The target is a MobA/VirD2-like nuclease domain-containing protein from Pseudomonadota.

Target sequence: MILKGSQRGGAKQLARHLLNTAENEHVHVHELRGFMADDLEAAFQEAYAVSRGTRARQFLFSLSMNPPLQENVPTHTFEMAIEAVEQKLGLDGQPRAVVFHEKEGRRHAHVVWSRIDT

Starting binder, a 70-residue minibinder: DLKKQVEEFAKKIEEAAKKNDPEFAKYAEKLLDLLEELLKKAEGGDEEARQMAELLASAFVSMLAQYQSQ

Computed backbone of the complex, before any changes:
């Protein structure tokens, strides 16, 4: 999911979507890297505000990772995957949020990068 | 078609992880190349490419988990 710089409500809606607990899911904000804010909604609104000072039209990039698993995937495995993708896309050094959703021991991750430097 | 190619490639990487294939890193790099291409298309509005990118990223996590368990 990519948000444009004119979408003030989009940053808030994305944060609320990622924090939404549906069908007995447990939600955990695992990481909030590189933001001045210390909660998810404020961090994404911070990214939007910064985008207004630039020509960036797509200021947040979101990716979900929902492995079709028989087993628990450990946190460090998600972290390795996220790091590999981050490096491949040239997003190292950008602000990032990692949110886990868990149900019955199965987890999936949502990763959101800011695109502050365009 | 593109969906079939992505699914077949995900299977190859999963098998390589299970066998502790010494070429695992090569297959992982090819997966990341394909993922980057799909995500660039998704930025352009290609919804099929976006869905396939998420499937491929999900397979990558699963594959790493399998590799590390050995």
């Amino acid at each position: 999911m990519i948000l444009k710089g004119s979408q003030r409500g989009g940053a808030k809606q994305l944060a609320r979507h990622l924090l939404n607990t549906a069908e007995n899911e447990h939600v955990h904000v695992h990481e909030l890297r590189g933001f001045m804010a210390d909660d998810l909604e404020a961090a994404f609104q911070e990214a939007y505000a910064v985008s207004r000072g630039t020509r960036a039209r797509q200021f947040l990039f979101s990716l979900s990772m929902n492995p079709p698993l028989q087993e628990n995937v450990p946190t460090h495995t998600f972290e390795m995957a996220i790091e590999a993708v981050e490096q491949k896309l040239g997003l190292d050094g950008q602000p990032r949020a990692v949110v886990f959703h868990e149900k019955e021991g199965r987890r999936h991750a949502h990763v959101v990068w800011s695109r502050i430097d365009t | 078609d593109l969906k079939k190619q992505v699914e077949e490639f995900a299977k190859k990487i999963e098998e390589a992880a299970k066998k502790n294939d010494p070429e695992f890193a090569k297959y992982a790099e090819k997966l990341l190349d394909l993922l980057e291409e799909l995500l660039k298309k998704a930025e352009g509005g290609d919804e099929e490419a976006r869905q396939m990118a998420e499937l491929l990223a999900s397979a990558f996590v699963s594959m790493l988990a399998q590799y590390q368990s050995q």

Every structure and every binding effect described here is computed, not measured, so whether any of these designs really binds is unknown.

The first variant makes three changes to the starting design, which serves as the first working design: L32→F and E43→Y in the binder's helix 2, and V61→F in its helix 3. L32 packs against the target's A84, V85 and K88. E43 rests on I2 and forms a salt bridge with R115, while V61 sits among M65, P67, F78 and A81. Of the two, the working design is predicted to be the better binder by a wide margin, so it stays. In the variant, F32 loses steady contact with the target. Y43 packs on the target's F61, L89, L91 and R115, and the binder's new F61 reaches P67, V73, T77, F78 and A81, but the whole binder shifts. The larger aromatic rings probably don't fit the original arrangement.

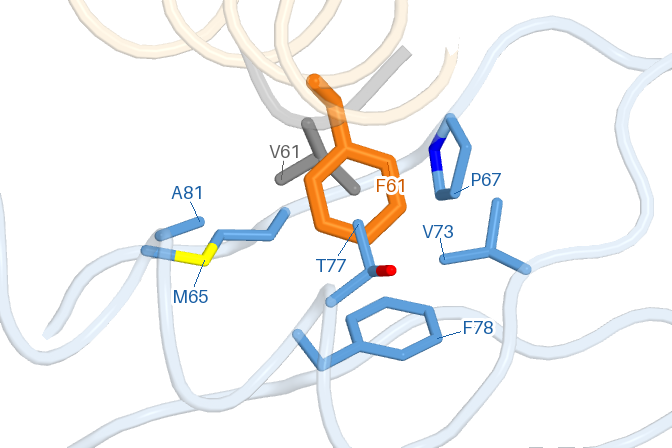
Close-up of V61→F, with the old side chain in gray, the new one in orange and the target's residues in blue, including M65, P67, V73, T77, F78 and A81. These views use one predicted model apiece and draw its polar contacts as dashes; a bond that most other predictions lack is treated as absent in the text.

The next variant combines L32→I, D33→S and Q68→K. In the working design, D33 on helix 2 packs on the target's K88 and forms a salt bridge with it, and Q68 near the end of helix 3 hydrogen-bonds to T77 and packs on M80. L32 has the contacts just described. The predicted effect on affinity is strongly detrimental, and none of the changes is kept. I32 now touches only K88, S33 has no steady contact, and K68 keeps M80 but loses the hydrogen bond to T77. The likely cost is the combined loss of packing and polar contacts, though the variant can't divide it among the three.

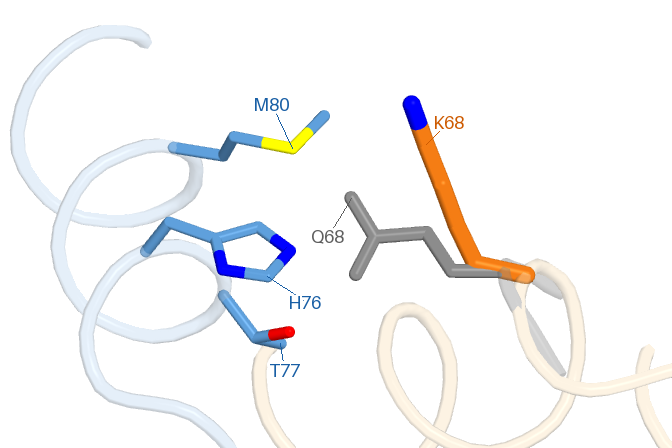
Close-up of Q68→K beside the target's H76, T77 and M80.

Now come D33→Y, E36→V and A65→V. D33 pairs with K88 as before, E36 on helix 2 packs on the target's K88 and L89, and A65 on helix 3 packs on V73. This variant is thought to leave the binder far less able to bind the target, so the working design is unchanged. Y33 has no steady contact and V36 keeps both of its neighbors. V65 actually gains some, packing on L69, V73 and T77, while the binder's L64 loses M80. More contact at one position clearly doesn't guarantee better predicted binding; the extra bulk at 65 may crowd its surroundings.

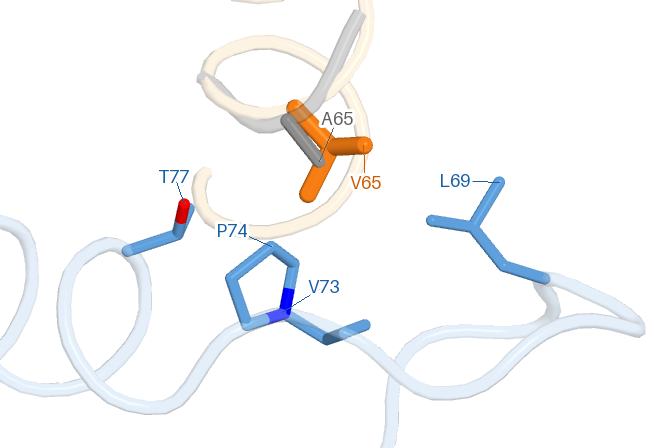
Close-up of A65→V beside the target's L69, V73, P74 and T77.

The next three changes are L39→E, E54→M and S58→N. L39, on helix 2, packs on the target's F61 and L89. E54, on helix 3, hydrogen-bonds to S64, and S58, one turn further along, packs on N66 and hydrogen-bonds to its backbone. If these changes are introduced together, binding is predicted to weaken greatly, and the working design stands. E39 keeps F61 but loses L89, M54 makes only slight contact with S64, and N58 preserves both of the serine's interactions. A plausible reading is mismatched polarity: a charge now faces a nonpolar patch, and a nonpolar side chain faces a serine.

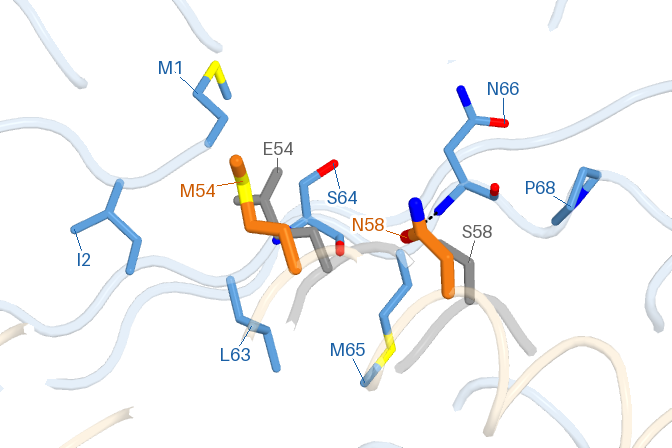
Close-up of S58→N and E54→M beside the target's M1, I2, L63, S64, M65, N66 and P68.

Positions 54 and 58 change again in the next variant, which carries E43→D, E54→H and S58→W. The old residues are those already met: E43 at I2 and R115, E54 at S64, and S58 at N66. Carrying these changes, the binder is predicted to be severely impaired relative to the working design, which is retained. D43 keeps the salt bridge but loses I2. H54 packs on L63 and S64 and hydrogen-bonds to both the side chain and the backbone of S64, while W58 packs on M65 and N66 and hydrogen-bonds to S64. These richer contacts don't explain the drop; tryptophan's bulk in place of a small serine is one possible cause.

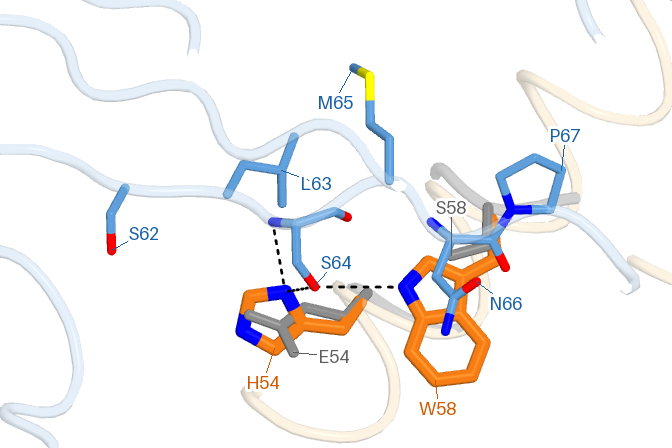
Close-up of S58→W and E54→H beside the target's S62, L63, S64, M65, N66 and P67.

The following variant has E36→Q, A57→E and A65→L. E36 packs on K88 and L89, A65 packs on V73, and A57, in the middle of helix 3, packs on the target's L63 and M65. Of the two, the working design is again predicted to be much the better binder, and it carries on. The model doesn't settle on a reliable placement for this variant, so its new contacts can't be read. Putting a charged glutamate where alanine meets two nonpolar residues is a likely problem, but the other changes may share the blame.

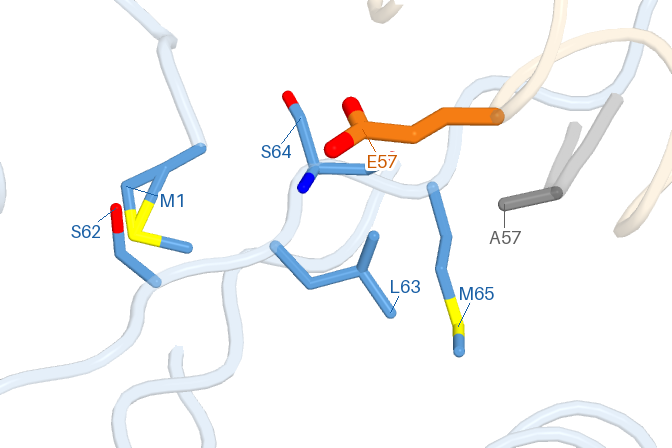
Close-up of A57→E beside the target's M1, S62, L63, S64 and M65.

Three aromatic residues arrive together in S58→Y, V61→W and Q68→Y. They replace the serine that holds N66, the valine among M65, P67, F78 and A81, and the glutamine that bonds to T77 and packs on M80. The predicted effect on affinity is strongly detrimental, so all three are dropped. Once more the modelled placement is too uncertain to give trustworthy contacts. Large rings at three places along one helix may simply be too bulky for this close-packed face.

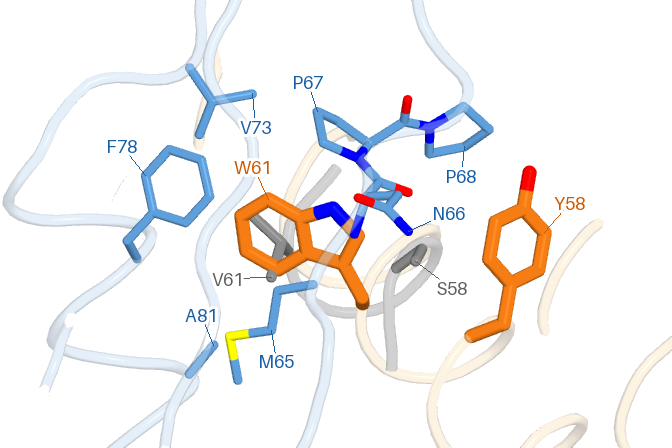
Close-up of V61→W and S58→Y beside the target's M65, N66, P67, P68, V73, F78 and A81.

Next are E29→D, S62→R and L64→D. E29, on helix 2, forms a salt bridge with K88; S62, on helix 3, only grazes P67; and L64, also on helix 3, packs on M80 and A81. The variant is thought to leave the binder far less able to bind the target, and the working design continues. D29 keeps the salt bridge and R62 gains packing on P68 and L69, but D64 has only weak contact with T77, M80 and A81. A charged aspartate probably suits that nonpolar surface poorly.

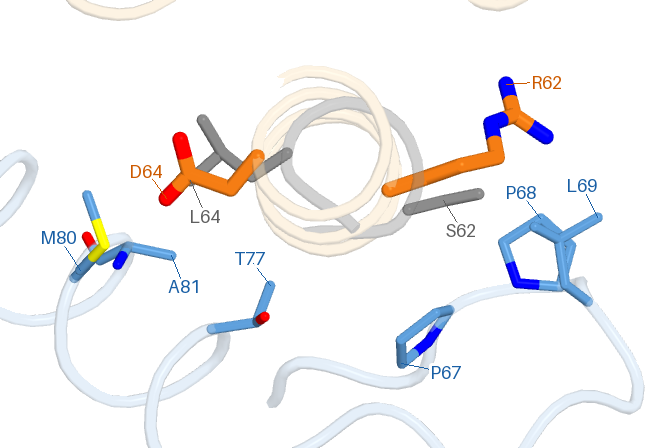
Close-up of L64→D and S62→R beside the target's P67, P68, L69, T77, M80 and A81.

The changes D33→A, E43→D and A57→G all shorten a side chain. The originals pair with K88, touch I2 and pair with R115, and pack on L63 and M65, respectively. If the three are introduced, binding is predicted to weaken, and the working design stays. A33 has only slight contact with K88, D43 keeps R115 but not I2, and G57 retains little more than a brush with M65. The shared theme is lost contact from smaller side chains.

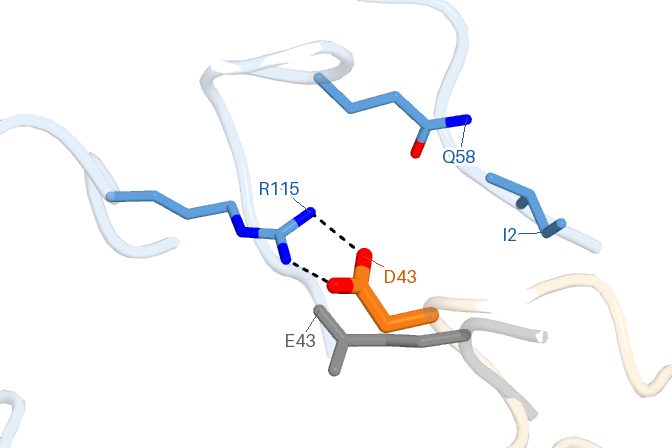
Close-up of E43→D beside the target's I2, Q58 and R115.

In the next variant, E29→Q and D33→Q remove two negative charges that pair with K88, while E54→D shortens the residue that hydrogen-bonds to S64. Carrying these changes, the binder is predicted to be essentially unchanged in binding, and the working design is kept. Q29 has no steady contact and Q33 hardly meets K88. D54 packs on S64 and hydrogen-bonds to its backbone. Losing both salt bridges at no predicted net cost suggests that they matter less than they appear to, unless D54 is compensating.

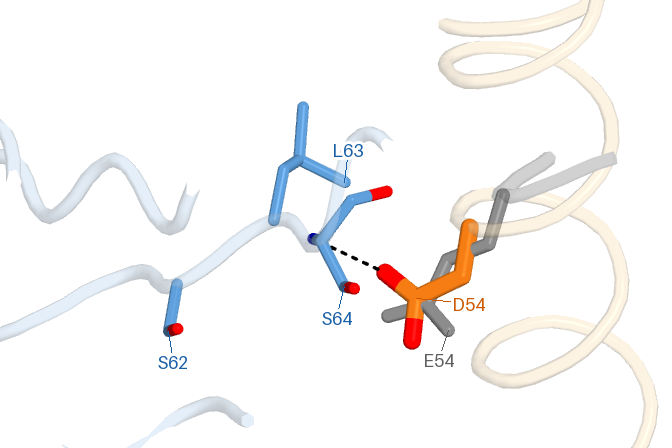
Close-up of E54→D beside the target's S62, L63 and S64.

Now E29→G, L39→K and A65→Q are tried. The old residues pair with K88, pack on F61 and L89, and pack on V73. Of the two, neither is predicted to be the clearly better binder, so the working design remains. None of the new residues has steady contact with the target, and the binder takes up a different placement. That makes a residue-by-residue comparison unsafe: the result doesn't show that lysine suits the original site at 39.

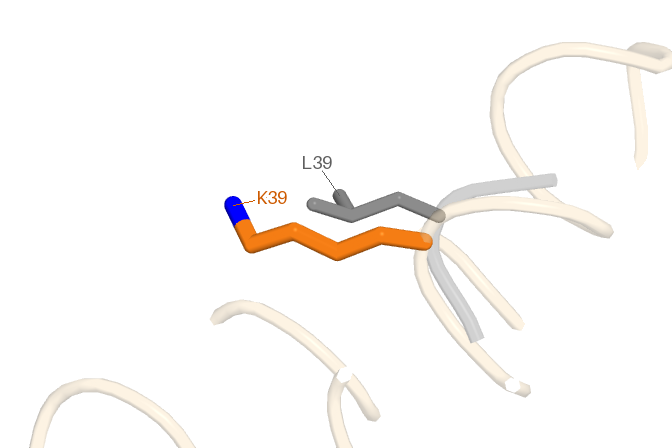
Close-up of L39→K, with the old binder laid onto the new placement and no target residue near enough to be drawn.

The next variant contains L38→F, L39→Y and E54→D. L38, on helix 2, makes no steady contact; L39 packs on F61 and L89; and E54 hydrogen-bonds to S64. The predicted effect on affinity is beneficial, and all three changes enter the working design. Y39 keeps both nonpolar neighbors and adds a hydrogen bond to R115. D54 packs on S64 and hydrogen-bonds to its backbone, while F38 still touches nothing on the target. Tyrosine's mix of aromatic ring and polar hydroxyl plausibly suits this spot, although the variant doesn't isolate it.

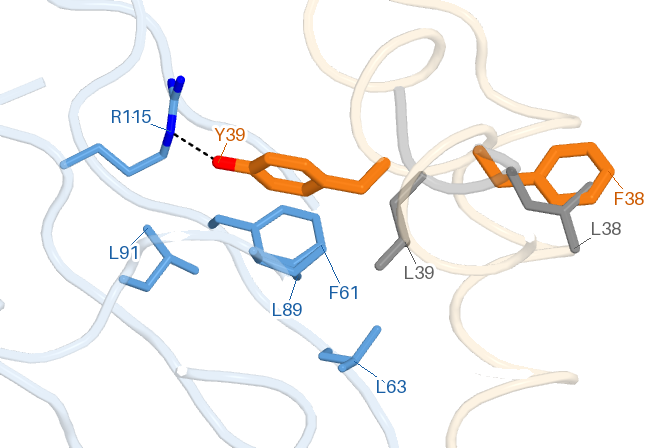
Close-up of L39→Y and L38→F beside the target's F61, L63, L89, L91 and R115.

On this updated design, the changes are E43→N, A53→V and A57→L. E43 now packs on R115, forms a salt bridge with it and makes a backbone hydrogen bond to Q58. A53, on helix 3, barely meets L63, and A57 packs on L63 and M65. The variant is thought to leave the binder less able to bind the target, so the changes are discarded. N43 keeps only a hydrogen bond to R115. V53 packs on L63, and L57 adds V85 to its neighbors, but the binder's L32 loses V85. The larger residues on helix 3 may be crowding helix 2.

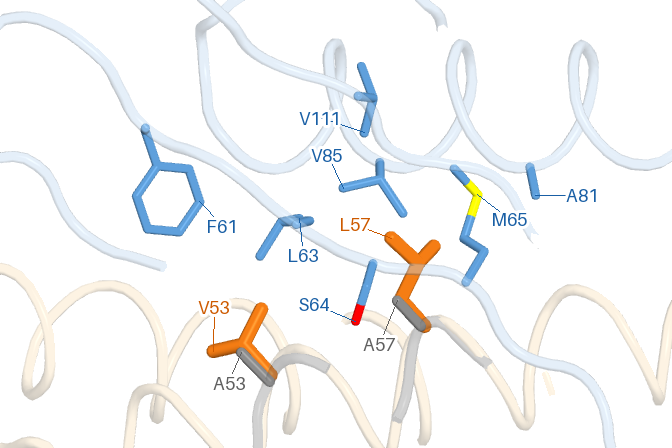
Close-up of A57→L and A53→V beside the target's F61, L63, S64, M65, A81, V85 and V111.

The next variant restores leucine with Y39→L and adds D54→T and S62→R. Y39 packs on F61 and L89 and bonds to R115, D54 packs on S64 and bonds to its backbone, and S62 now packs on P68. If these changes are introduced, binding is predicted to weaken greatly, and the working design holds. L39 keeps its nonpolar contacts but not the hydrogen bond, T54 packs on S64 without one, and R62 still packs on P68. Lost polar contacts are a likely factor.

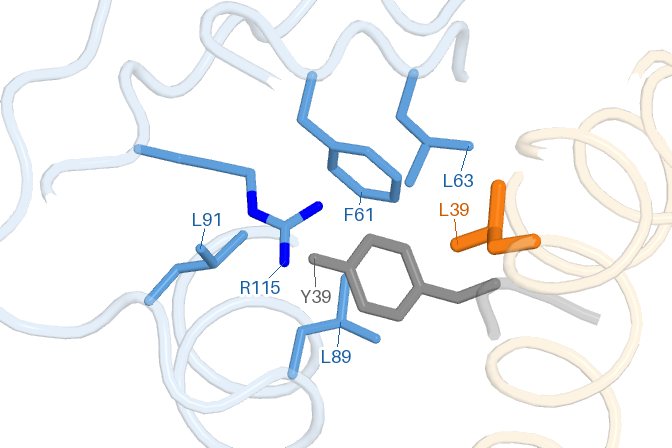
Close-up of Y39→L beside the target's F61, L63, L89, L91 and R115.

Then come D33→T, D54→I and Q68→R. D33 forms its salt bridge with K88, D54 packs on S64 and bonds to its backbone, and Q68 hydrogen-bonds to T77. Carrying these changes, the binder is predicted to be impaired relative to the working design, which stays. T33 hydrogen-bonds to K88, I54 packs on S64 but makes no hydrogen bond, and R68 has no steady contact. Isoleucine's nonpolar side chain can't replace aspartate's polar role, which probably contributes.

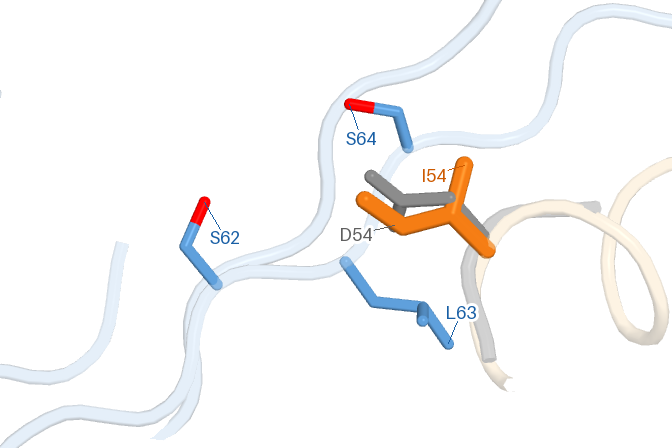
Close-up of D54→I beside the target's S62, L63 and S64.

The next changes are E43→L, R50→Q and M63→A. E43 packs on R115, pairs with it and makes its backbone bond to Q58. R50, at the start of helix 3, packs on the target's M1, and M63 has no steady contact. Of the two, the variant is predicted to be the better binder, and it becomes the working design. L43 gives up the salt bridge but packs on I2 and R115 and keeps the backbone bond to Q58. Q50 packs on M1 and hydrogen-bonds to the backbones of M1 and S62; A63 still touches nothing. Nonpolar packing on I2 and the new polar contacts may together outweigh the lost charge pair.

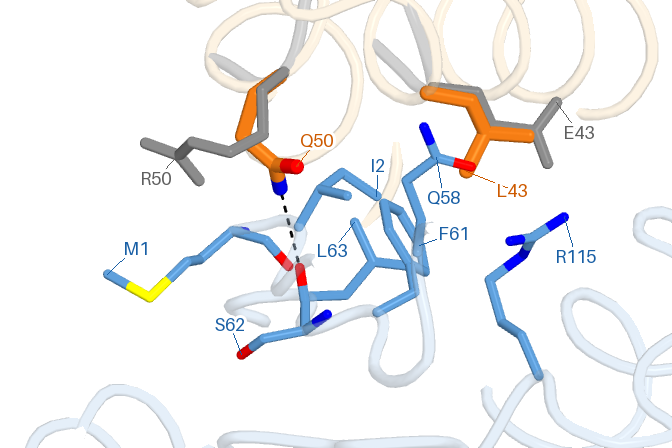
Close-up of E43→L and R50→Q beside the target's M1, I2, Q58, F61, S62, L63 and R115.

Three positions are revisited in F38→L, Y39→L and D54→E. F38 makes no contact, Y39 packs on F61, L89 and R115 and bonds to R115, and D54 packs on S64 and bonds to its backbone. The predicted effect on affinity is detrimental, and the working design is unchanged. E54 gains contacts, packing on L63 and S64 and hydrogen-bonding to S64's side chain and backbone. L39 packs on F61, L63 and L89 but loses R115, and L32, D33 and L35 each lose a contact on helix 2. Losing tyrosine's polar contact is a plausible part of the cost.

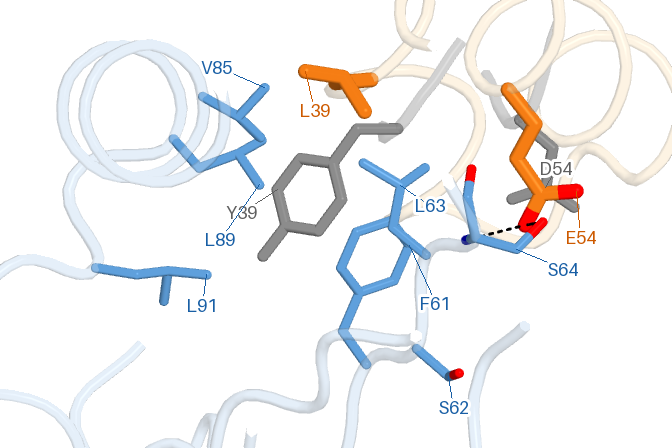
Close-up of Y39→L and D54→E beside the target's F61, S62, L63, S64, V85, L89 and L91.

Another variant brings E36→Q, Y39→Q and Q68→I. E36 packs on K88 and L89, Y39 has the contacts just described, and Q68 bonds to T77 and packs on M80. The variant is thought to leave the binder far less able to bind the target, so none of its changes is adopted. The modelled placement is too unsure to name new contacts. Replacing tyrosine's aromatic ring with a polar glutamine beside F61 and L89 is a likely weakness.

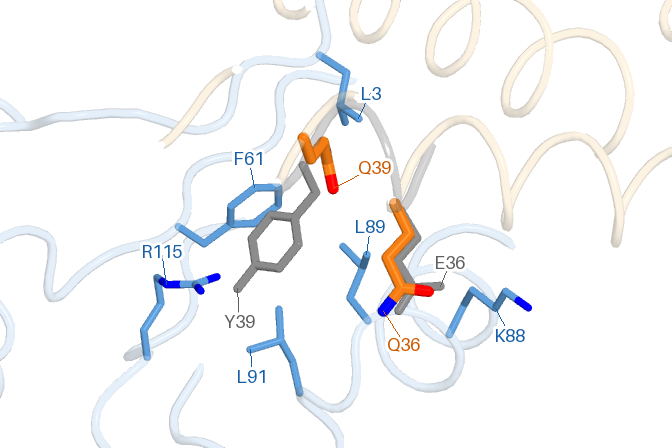
Close-up of Y39→Q and E36→Q beside the target's L3, F61, K88, L89, L91 and R115.

The best design overall is therefore the one carrying L38→F, L39→Y, E43→L, R50→Q, E54→D and M63→A. It is predicted to bind far better than the starting design, in a confidently modelled complex.

Final binder: DLKKQVEEFAKKIEEAAKKNDPEFAKYAEKLLDLLEEFYKKALGGDEEAQQMADLLASAFVSALAQYQSQ

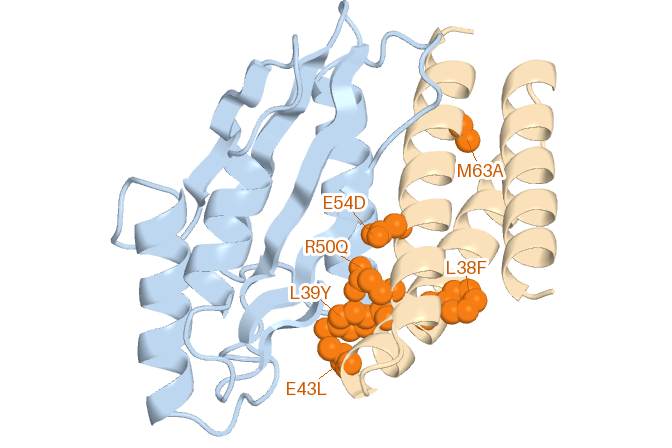
The whole final complex, with the target in pale blue, the binder in pale orange and the side chains that differ from the start shown as orange spheres.

The predictions favor a binder that lays two helices across this target and matches each patch closely. On helix 2, position 39 favors tyrosine, which can pack on F61 and L89 while reaching R115; leucine, glutamate and glutamine all appear in weaker variants. Position 43 favors leucine against I2 and R115, and L32 and L35 supply nonpolar packing around V85. The charge pairs with K88 look less essential, since one variant loses both without a predicted penalty.

On helix 3, position 54 favors a short acidic residue at S64, and Q50 is a promising partner for M1 and S62, though it was tested only alongside other changes. Small residues look best at 57 and 58, as does valine at 61; larger replacements there occur only in weaker variants. Alanine at 65 is a sound default, L64 should stay nonpolar near A81, and Q68 is worth keeping for T77 and M80. What to avoid is bulk on the tightly packed face of helix 3, charge against nonpolar patches, and the assumption that more contacts mean stronger predicted binding. Because changes were always tested in groups, these remain leanings about single positions, not proofs.